The target was a bacterial SRPBCC family protein.

Target sequence: MKTFDVQSVSIDKAAAAVFDFVSKPANLPKWTNAFERADDETADLVTPNGVAPIKLNTVTDADRGTVDWYMTFPDGSEGVSFSRVTPNGDNGAVYSFVLMAPPVPLEALEGTLSAQMELLANELISLKGQLEA

Starting nanobody, numbered sequentially: QVQLQESGGGLVQPGGSLRLSCAASGFTGNVLVQSWVRQAPGEGREWVSAIYLRRDFAYYADSVKGRFTIARDNVKNTLYLLMDSLKSDDTAVYYCARLTYDDEEETYSNIWGQGTQVTVSS

Predicted complex (target, then binder):
């Protein structure tokens, strides 16, 4: 059973511009399907059972190009996502994203992670398209 | 008050097709997600398919990808699930669901229908 997924996308935009966009929580709704609203402290996640208000801690390092999210769900459980913007020439970047298994019961894990993997694939395509427009 | 009513379920042979409909009435506010969820006897709910309306993205569970198609008709305020190449494993009660946001009350609502039975049997 897979407990993580790693996806990446090549973006024809300088790494600094990609980092600037993805490092701002307010931009999450612009490219993700999962976030309806986000700011420096909280977010609204769209889930099968409705919107889940979460605590969101966005930790960034511009020198390394990392943007990491630490989430606290209403039931107190925690989730994480890790990402990195890597330069790919002067006008290009690779954005990589590590999706960790969600904090759900074992019997629901495979289906929940599979849904999140499909969403992430679409979100990365949307991010690429938006930044290259 | 938004109400959802599923129809189109029934008994079908393996390899057959069905079209489920979910008619919505009393709708107010903005629709964020429309989805189909199924529950087989003795199992938990499984998200079968959803449309995330802001970016017009459709999700399908791996178990139904390539066989099922989600579609919507905004004029009729109806969500569809087109099911082809049905298998016995598809036997379940199918529910439609809708996530909405009401601008005036600034609240989210997750509305579920009553469900429609799909049985795939020889």
């Amino acid at each position: 059973m897979k407990t993580f997924d790693v996806q990446s996308v090549s973006i024809d935009k300088a790494a600094a511009a990609v980092f600037d966009f993805v490092s701002k929580p307010a931009n999450l709704p612009k490219w993700t399907n999962a976030f309806e609203r986000a700011d420096d402290e909280t977010a609204d996640l769209v889930t099968p059972n409705g919107v889940a208000p979460i605590k969101l801690n966005t930790v960034t390092d511009a020198d390394r190009g990392t943007v990491d999210w630490y989430m606290t769900f209403p039931d107190g459980s925690e989730g994480v996502s890790f990402s990195r913007v890597t330069p790919n020439g002067d006008n290009g970047a690779v954005y990589s994203f590590v999706l960790m298994a969600p904090p759900v019961p074992l019997e629901a894990l495979e289906g929940t992670l599979s849904a999140q993997m499909e969403l992430l694939a679409n979100e990365l395509i949307s991010l690429k398209g938006q930044l290259e427009a | 008050q938004v109400q959802l009513q599923e129809s189109g379920g029934g008994l079908v042979q393996p390899g057959g097709s069905l079209r489920l409909s979910c008619a919505a009435s009393g709708f107010t506010g903005n629709v964020l997600v429309q989805s189909w969820v199924r529950q087989a006897p003795g199992e938990g709910r499984e998200w079968v398919s959803a449309i995330y309306l802001r970016r017009d993205f459709a999700y399908y569970a791996d178990s139904v990808k390539g066989r099922f198609t989600i579609a919507r008709d905004n004029v009729k305020n109806t969500l569809y699930l087109l099911m082809d190449s049905l298998k016995s494993d598809d036997t379940a009660v199918y529910y439609c669901a809708r996530l909405t946001y009401d601008d005036e009350e600034e609240t989210y609502s997750n509305i579920w229908g009553q469900g429609t039975q799909v049985t795939v049997s020889s």

All structures and outcomes described here were computed predictions, and no affinity was measured.

## Round 1: Position 54

After Arg54→Val, the binder was predicted to hold the target far more loosely than the starting design, the first incumbent. In CDR2, Arg54 had hydrogen-bonded to the backbone of target Pro29 and Phe35 and formed a salt bridge with Glu36. The variant could not be placed reliably, presumably because a short, apolar side chain could supply neither interaction.

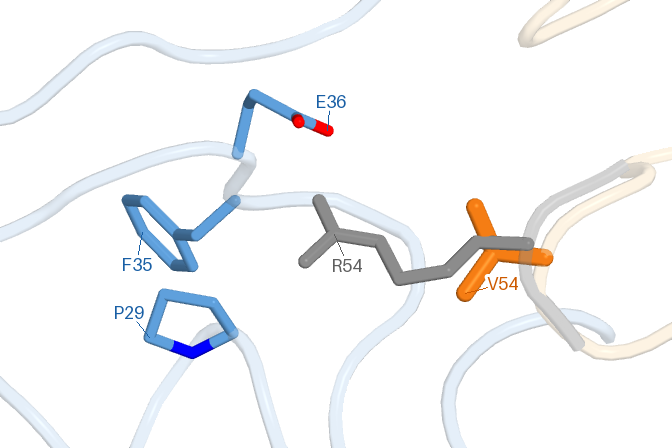
Arg54→Val, with the old side chain in gray, the new one in orange, and target Pro29, Phe35 and Glu36 in blue. Only one of the repeated predictions is pictured each time, with dashes for its possible hydrogen bonds; some don't hold up in repeat predictions, and the text doesn't count them.

## Round 2: Positions 55 and 57

Adding Arg55→His/Phe57→Leu to CDR2 was expected to make binding much weaker. Arg55 had hydrogen-bonded to target Asn33 and the backbone of Pro29, Lys30 and Thr32, while Phe57 lay against target Asn33, Glu118, Leu119 and Asn122. No dependable complex emerged. Histidine's shorter reach and leucine's smaller surface were both plausible causes.

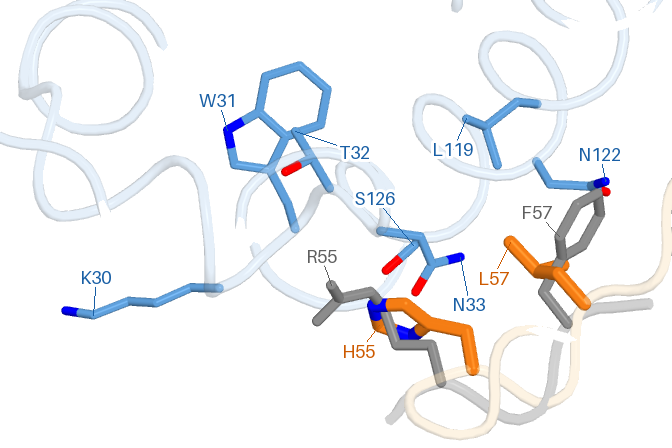
Arg55→His/Phe57→Leu beside target Lys30 to Asn33, Leu119, Asn122 and Ser126.

## Round 3: Positions 32 and 55

The Leu32→Tyr/Arg55→Ile variant probably bound far less strongly, as modelled, and its orientation was uncertain. Leu32 in CDR1 had rested against target Glu36. Isoleucine could not reproduce the side-chain hydrogen bonds of Arg55, although tyrosine's bulk may also have mattered.

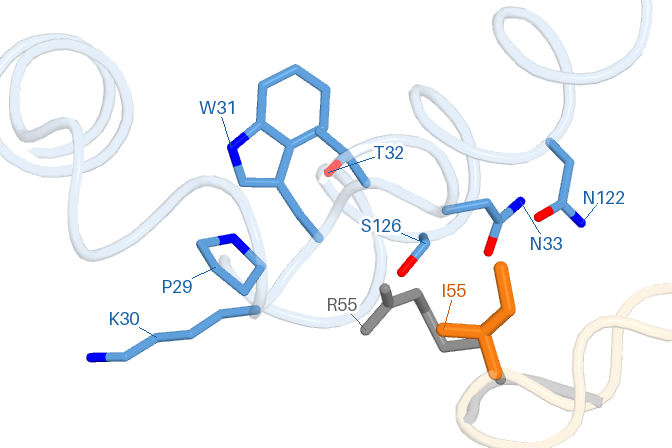
Arg55→Ile, overlaid on the incumbent's pose, near target Pro29 to Asn33.

## Round 4: Position 110

The modelled complex suggested that Asn110→Leu tightened binding, and this variant became the incumbent. In CDR3, Asn110 had touched target Asn49 and Gly50 and hydrogen-bonded to the Asn49 backbone. Leucine kept only the packing against Asn49, while binder Tyr52 and Arg55 gained packing against target Pro48 and Asn33, respectively. The lost hydrogen bond may have been worth little, since an amide must give up water to form one.

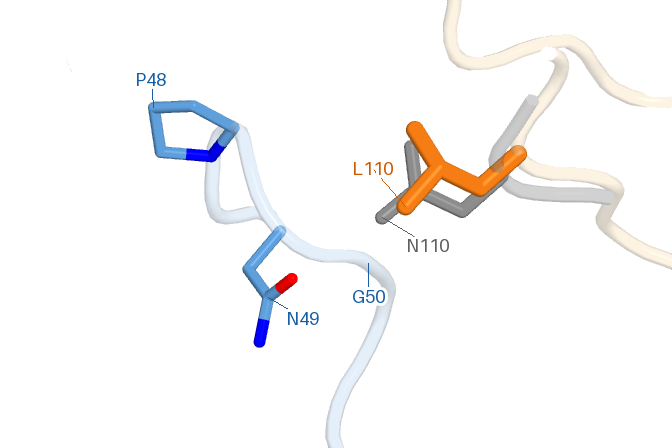
Asn110→Leu beside target Pro48, Asn49 and Gly50.

## Round 5: Positions 50 and 55

The predicted affinity of the Ala50→Glu/Arg55→Leu variant came out far behind the incumbent's, with no well-defined binding mode. Ala50 in CDR2 had sat against target Pro48, an unpromising neighbor for a carboxylate. Arg55 had linked the backbone of target Pro29 and Lys30 to Ser126 through hydrogen bonds. Every replacement of Arg55 had fared badly, implicating it, though none was tested alone.

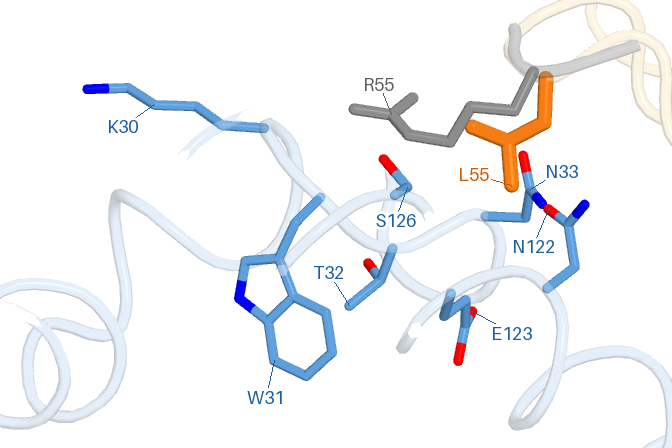
Arg55→Leu, overlaid on the incumbent's pose, near target Lys30 to Asn33 and Ser126.

## Round 6: Positions 32 and 35

After Leu32→Arg/Ser35→Phe in CDR1, the binder's computed grip was far looser than the incumbent's. Leu32 had contacted target Glu36, and Ser35 had only grazed target Pro48. Arginine might have complemented the glutamate, whereas phenylalanine may have lacked room, but without a trustworthy structure neither substitution could be singled out.

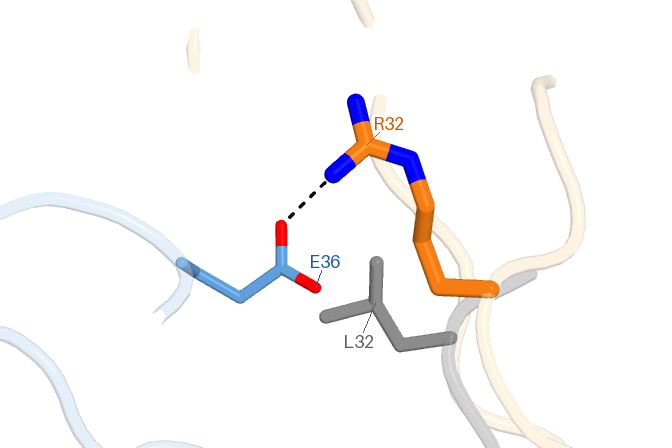
Leu32→Arg beside target Glu36.

## Round 7: Positions 54 and 58

Introducing Arg54→Gly/Ala58→Tyr was predicted to weaken binding greatly, and it left the complex unresolved. Ala58 in CDR2 had made no lasting target contact, whereas glycine removed the side chain that engaged target Pro29, Phe35 and Glu36. Round 1 suggested that this loss could have sufficed.

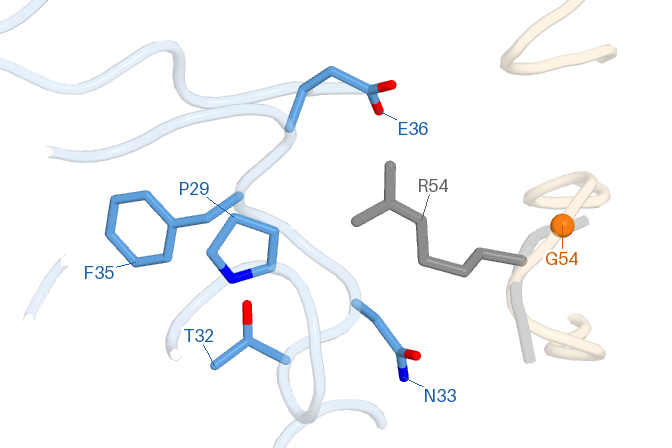
Arg54→Gly among target Pro29, Thr32, Asn33, Phe35 and Glu36.

## Round 8: Position 110

The Leu110→Gln variant probably bound less strongly than the incumbent, according to the prediction. Where leucine had touched only target Asn49, glutamine also reached Gly50 and hydrogen-bonded to the Pro48 backbone. Binder Val33 and Tyr52, however, lost their packing against that proline. Both amides tried here trailed leucine despite bonding to the target, suggesting a preference for an apolar side chain.

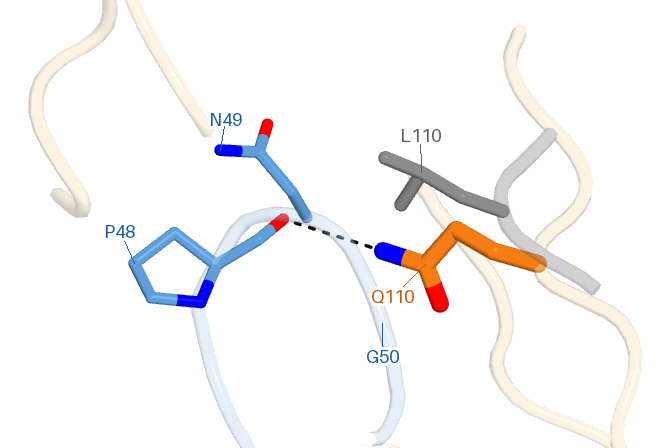
Leu110→Gln beside target Pro48, Asn49 and Gly50.

## Round 9: Positions 57 and 99

Modelling suggested that Phe57→Glu/Leu99→Trp loosened binding severely, and it gave no credible placement. Phe57 had covered target Glu118, Leu119 and Asn122, so glutamate would have brought like charges together on that helix. Leu99 in CDR3 had fitted against target Gly50 and Val51, where tryptophan may have been too large.

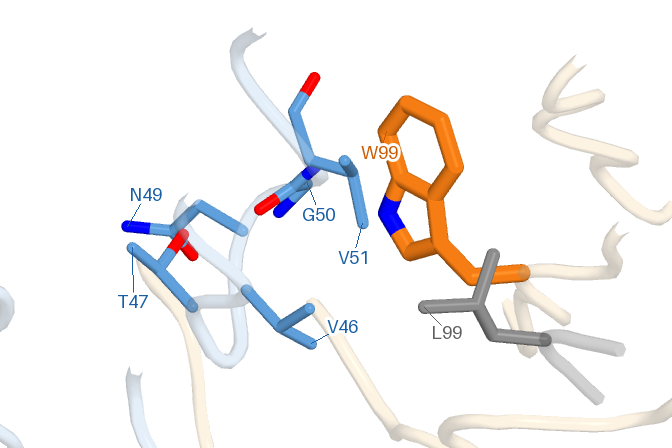
Leu99→Trp near target Val46, Gly50 and Val51.

## Round 10: Positions 32 and 99

In computed affinity, the Leu32→Phe/Leu99→Tyr variant fell far behind the incumbent. Leu32 had met target Glu36, and Leu99 target Gly50 and Val51, but the new rings' contacts could not be established. Larger residues at either position had consistently accompanied steep losses, hinting at limited space, although always alongside another substitution.

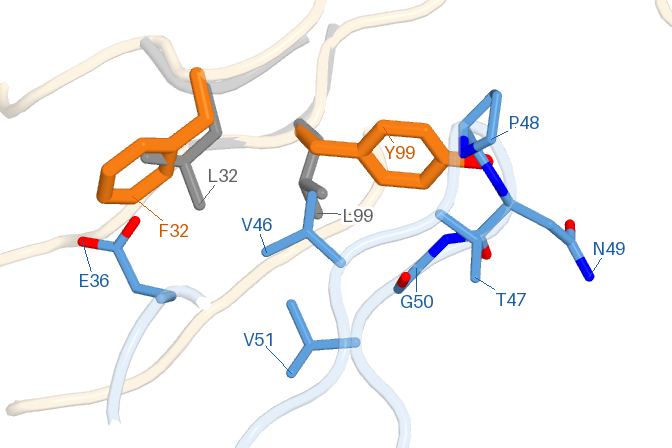
Leu32→Phe/Leu99→Tyr, overlaid on the incumbent's pose, with target Glu36 and Val46 to Val51.

## Round 11: Position 108

After Tyr108→Arg, the binder was predicted to hold on far more loosely than the incumbent. This CDR3 tyrosine had lain against target Glu36 and Val51 and hydrogen-bonded to Asp44. Despite the two nearby acids, arginine yielded no convincing complex. Positive charge apparently could not replace the ring's fit against these strands.

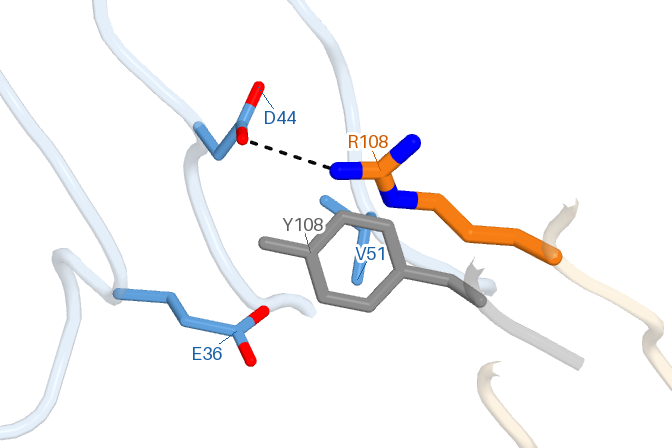
Tyr108→Arg beside target Glu36, Asp44 and Val51.

## Round 12: Positions 33 and 108

Adding Val33→Leu/Tyr108→Met was expected to make binding weaker, so the incumbent stayed. In CDR1, leucine extended valine's contact with target Pro48 to Val46 and Thr47. Methionine packed against target Glu36, Asp44 and Val51 but lacked tyrosine's hydrogen bond to Asp44, a possible source of the decline.

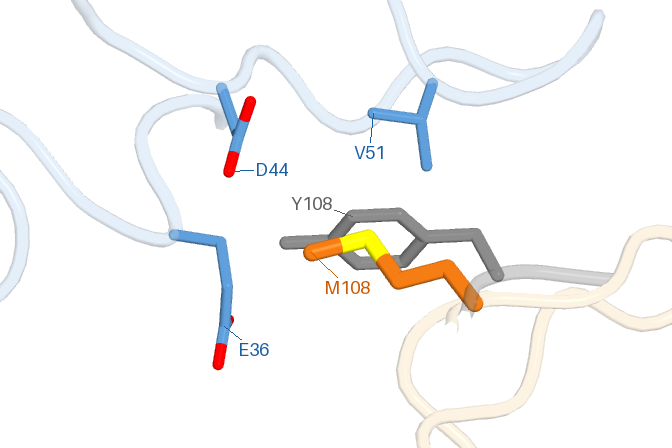
Tyr108→Met beside target Glu36, Asp44 and Val51.

## Round 13: Positions 30 and 54

The Asn30→Arg/Arg54→Lys variant probably bound more strongly, as computed, and became the incumbent. Lys54 lost the salt bridge to target Glu36 but kept the backbone hydrogen bonds to Pro29 and Phe35 and added one to Thr32. In CDR1, Arg30 replaced a residue with no stable target contact and took over the salt bridge. The pair seemed to divide the old arginine's work, though their separate contributions were unknown.

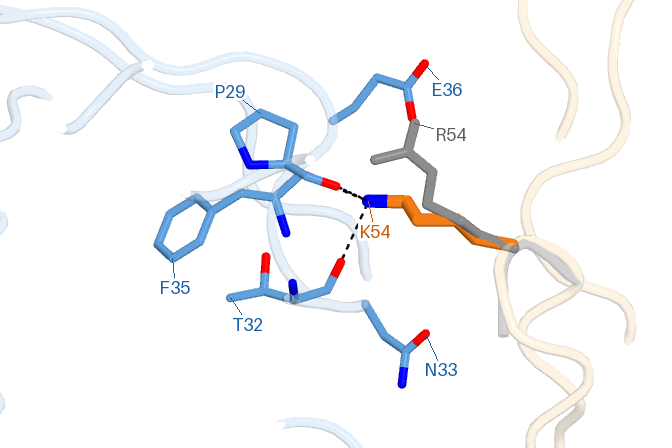
Arg54→Lys among target Pro29, Thr32, Phe35 and Glu36.

## Round 14: Positions 59 and 101

The modelled complex indicated that Tyr59→Asn/Tyr101→Arg tightened binding, and both substitutions were carried forward. In CDR2, Asn59 exchanged tyrosine's packing against target Ala115, Glu118 and Leu119 for a hydrogen bond to the Ala115 backbone. In CDR3, Arg101 reached target Glu36, whereas Tyr101 had made no persistent contact. Its charge may have offset binder Asp103, now close to the same glutamate. Either substitution could have driven the gain.

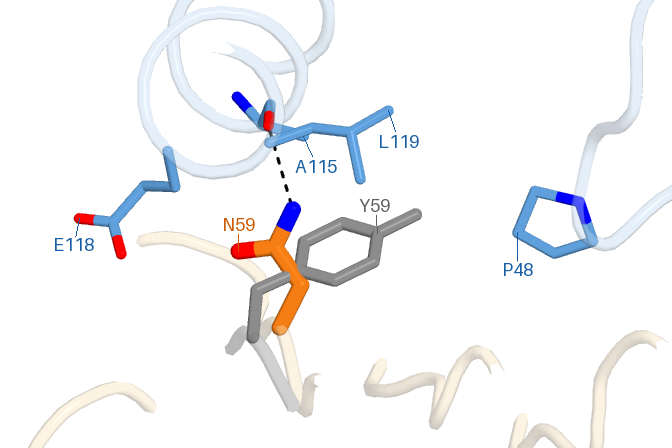
Tyr59→Asn near target Pro48, Ala115, Glu118 and Leu119.

## Round 15: Position 33

The predicted affinity of the Val33→Leu variant came out about even with that of the incumbent, which was retained. Leucine again added target Val46 and Thr47 to the Pro48 contact, but binder Ala50 lost touch with that proline, perhaps cancelling any benefit. Although the background had changed, this result pointed to Tyr108→Met as the likelier liability in round 12.

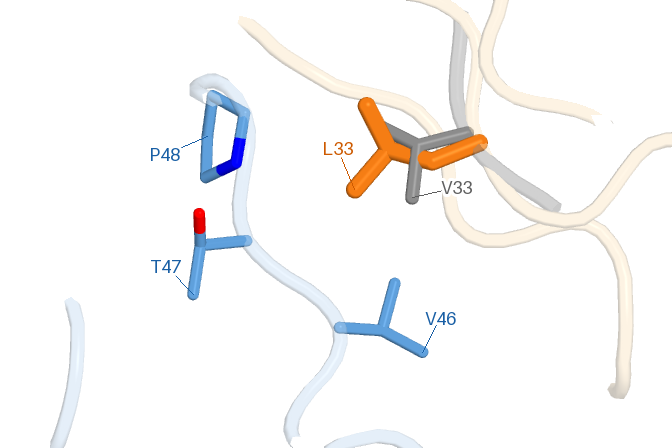
Val33→Leu beside target Val46, Thr47 and Pro48.

## What the predictions favored

The best design was that of round 14. It carried Asn30→Arg/Arg54→Lys/Tyr59→Asn/Tyr101→Arg/Asn110→Leu and was predicted to bind far better than the starting nanobody, through a confidently modelled interface.

Final sequence: QVQLQESGGGLVQPGGSLRLSCAASGFTGRVLVQSWVRQAPGEGREWVSAIYLKRDFANYADSVKGRFTIARDNVKNTLYLLMDSLKSDDTAVYYCARLTRDDEEETYSLIWGQGTQVTVSS

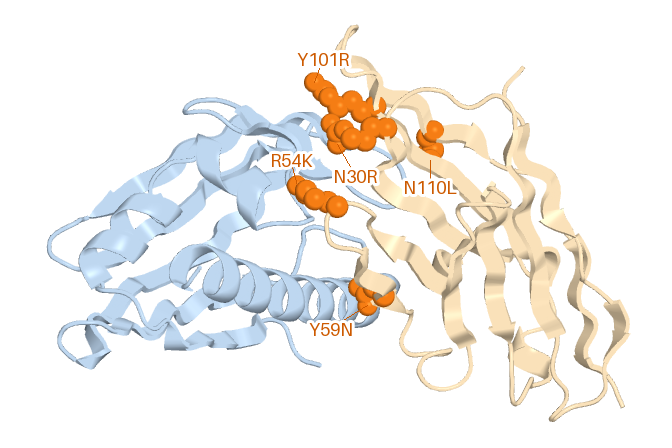
The final complex, with the target pale blue, the binder pale orange, and side chains differing from the start as orange spheres.

The predictions favored long, cationic hydrogen-bond donors at binder positions 54 and 55, facing the target backbone from Pro29 to Phe35. Lysine served at 54 when accompanied by Arg30, which joined Arg101 around target Glu36. Along the target helix, the best design presented an aromatic Phe57, hydrogen bonds from Asn59 and Asp62, and a salt bridge from Lys65 to target Glu118.

Against target Pro48 to Val51, the predictions favored modest apolar side chains: binder Ala50, Leu99, Leu110, and valine or leucine at 33. Position 108 did best with tyrosine, which combined packing with a hydrogen bond to target Asp44.

The clearest things to avoid were a short apolar residue at 54, arginine at 108 and an amide at 110. Paired substitutions also argued, less directly, against replacing Arg55, placing acids at 50 or 57, and adding bulk at 32, 35 or 99.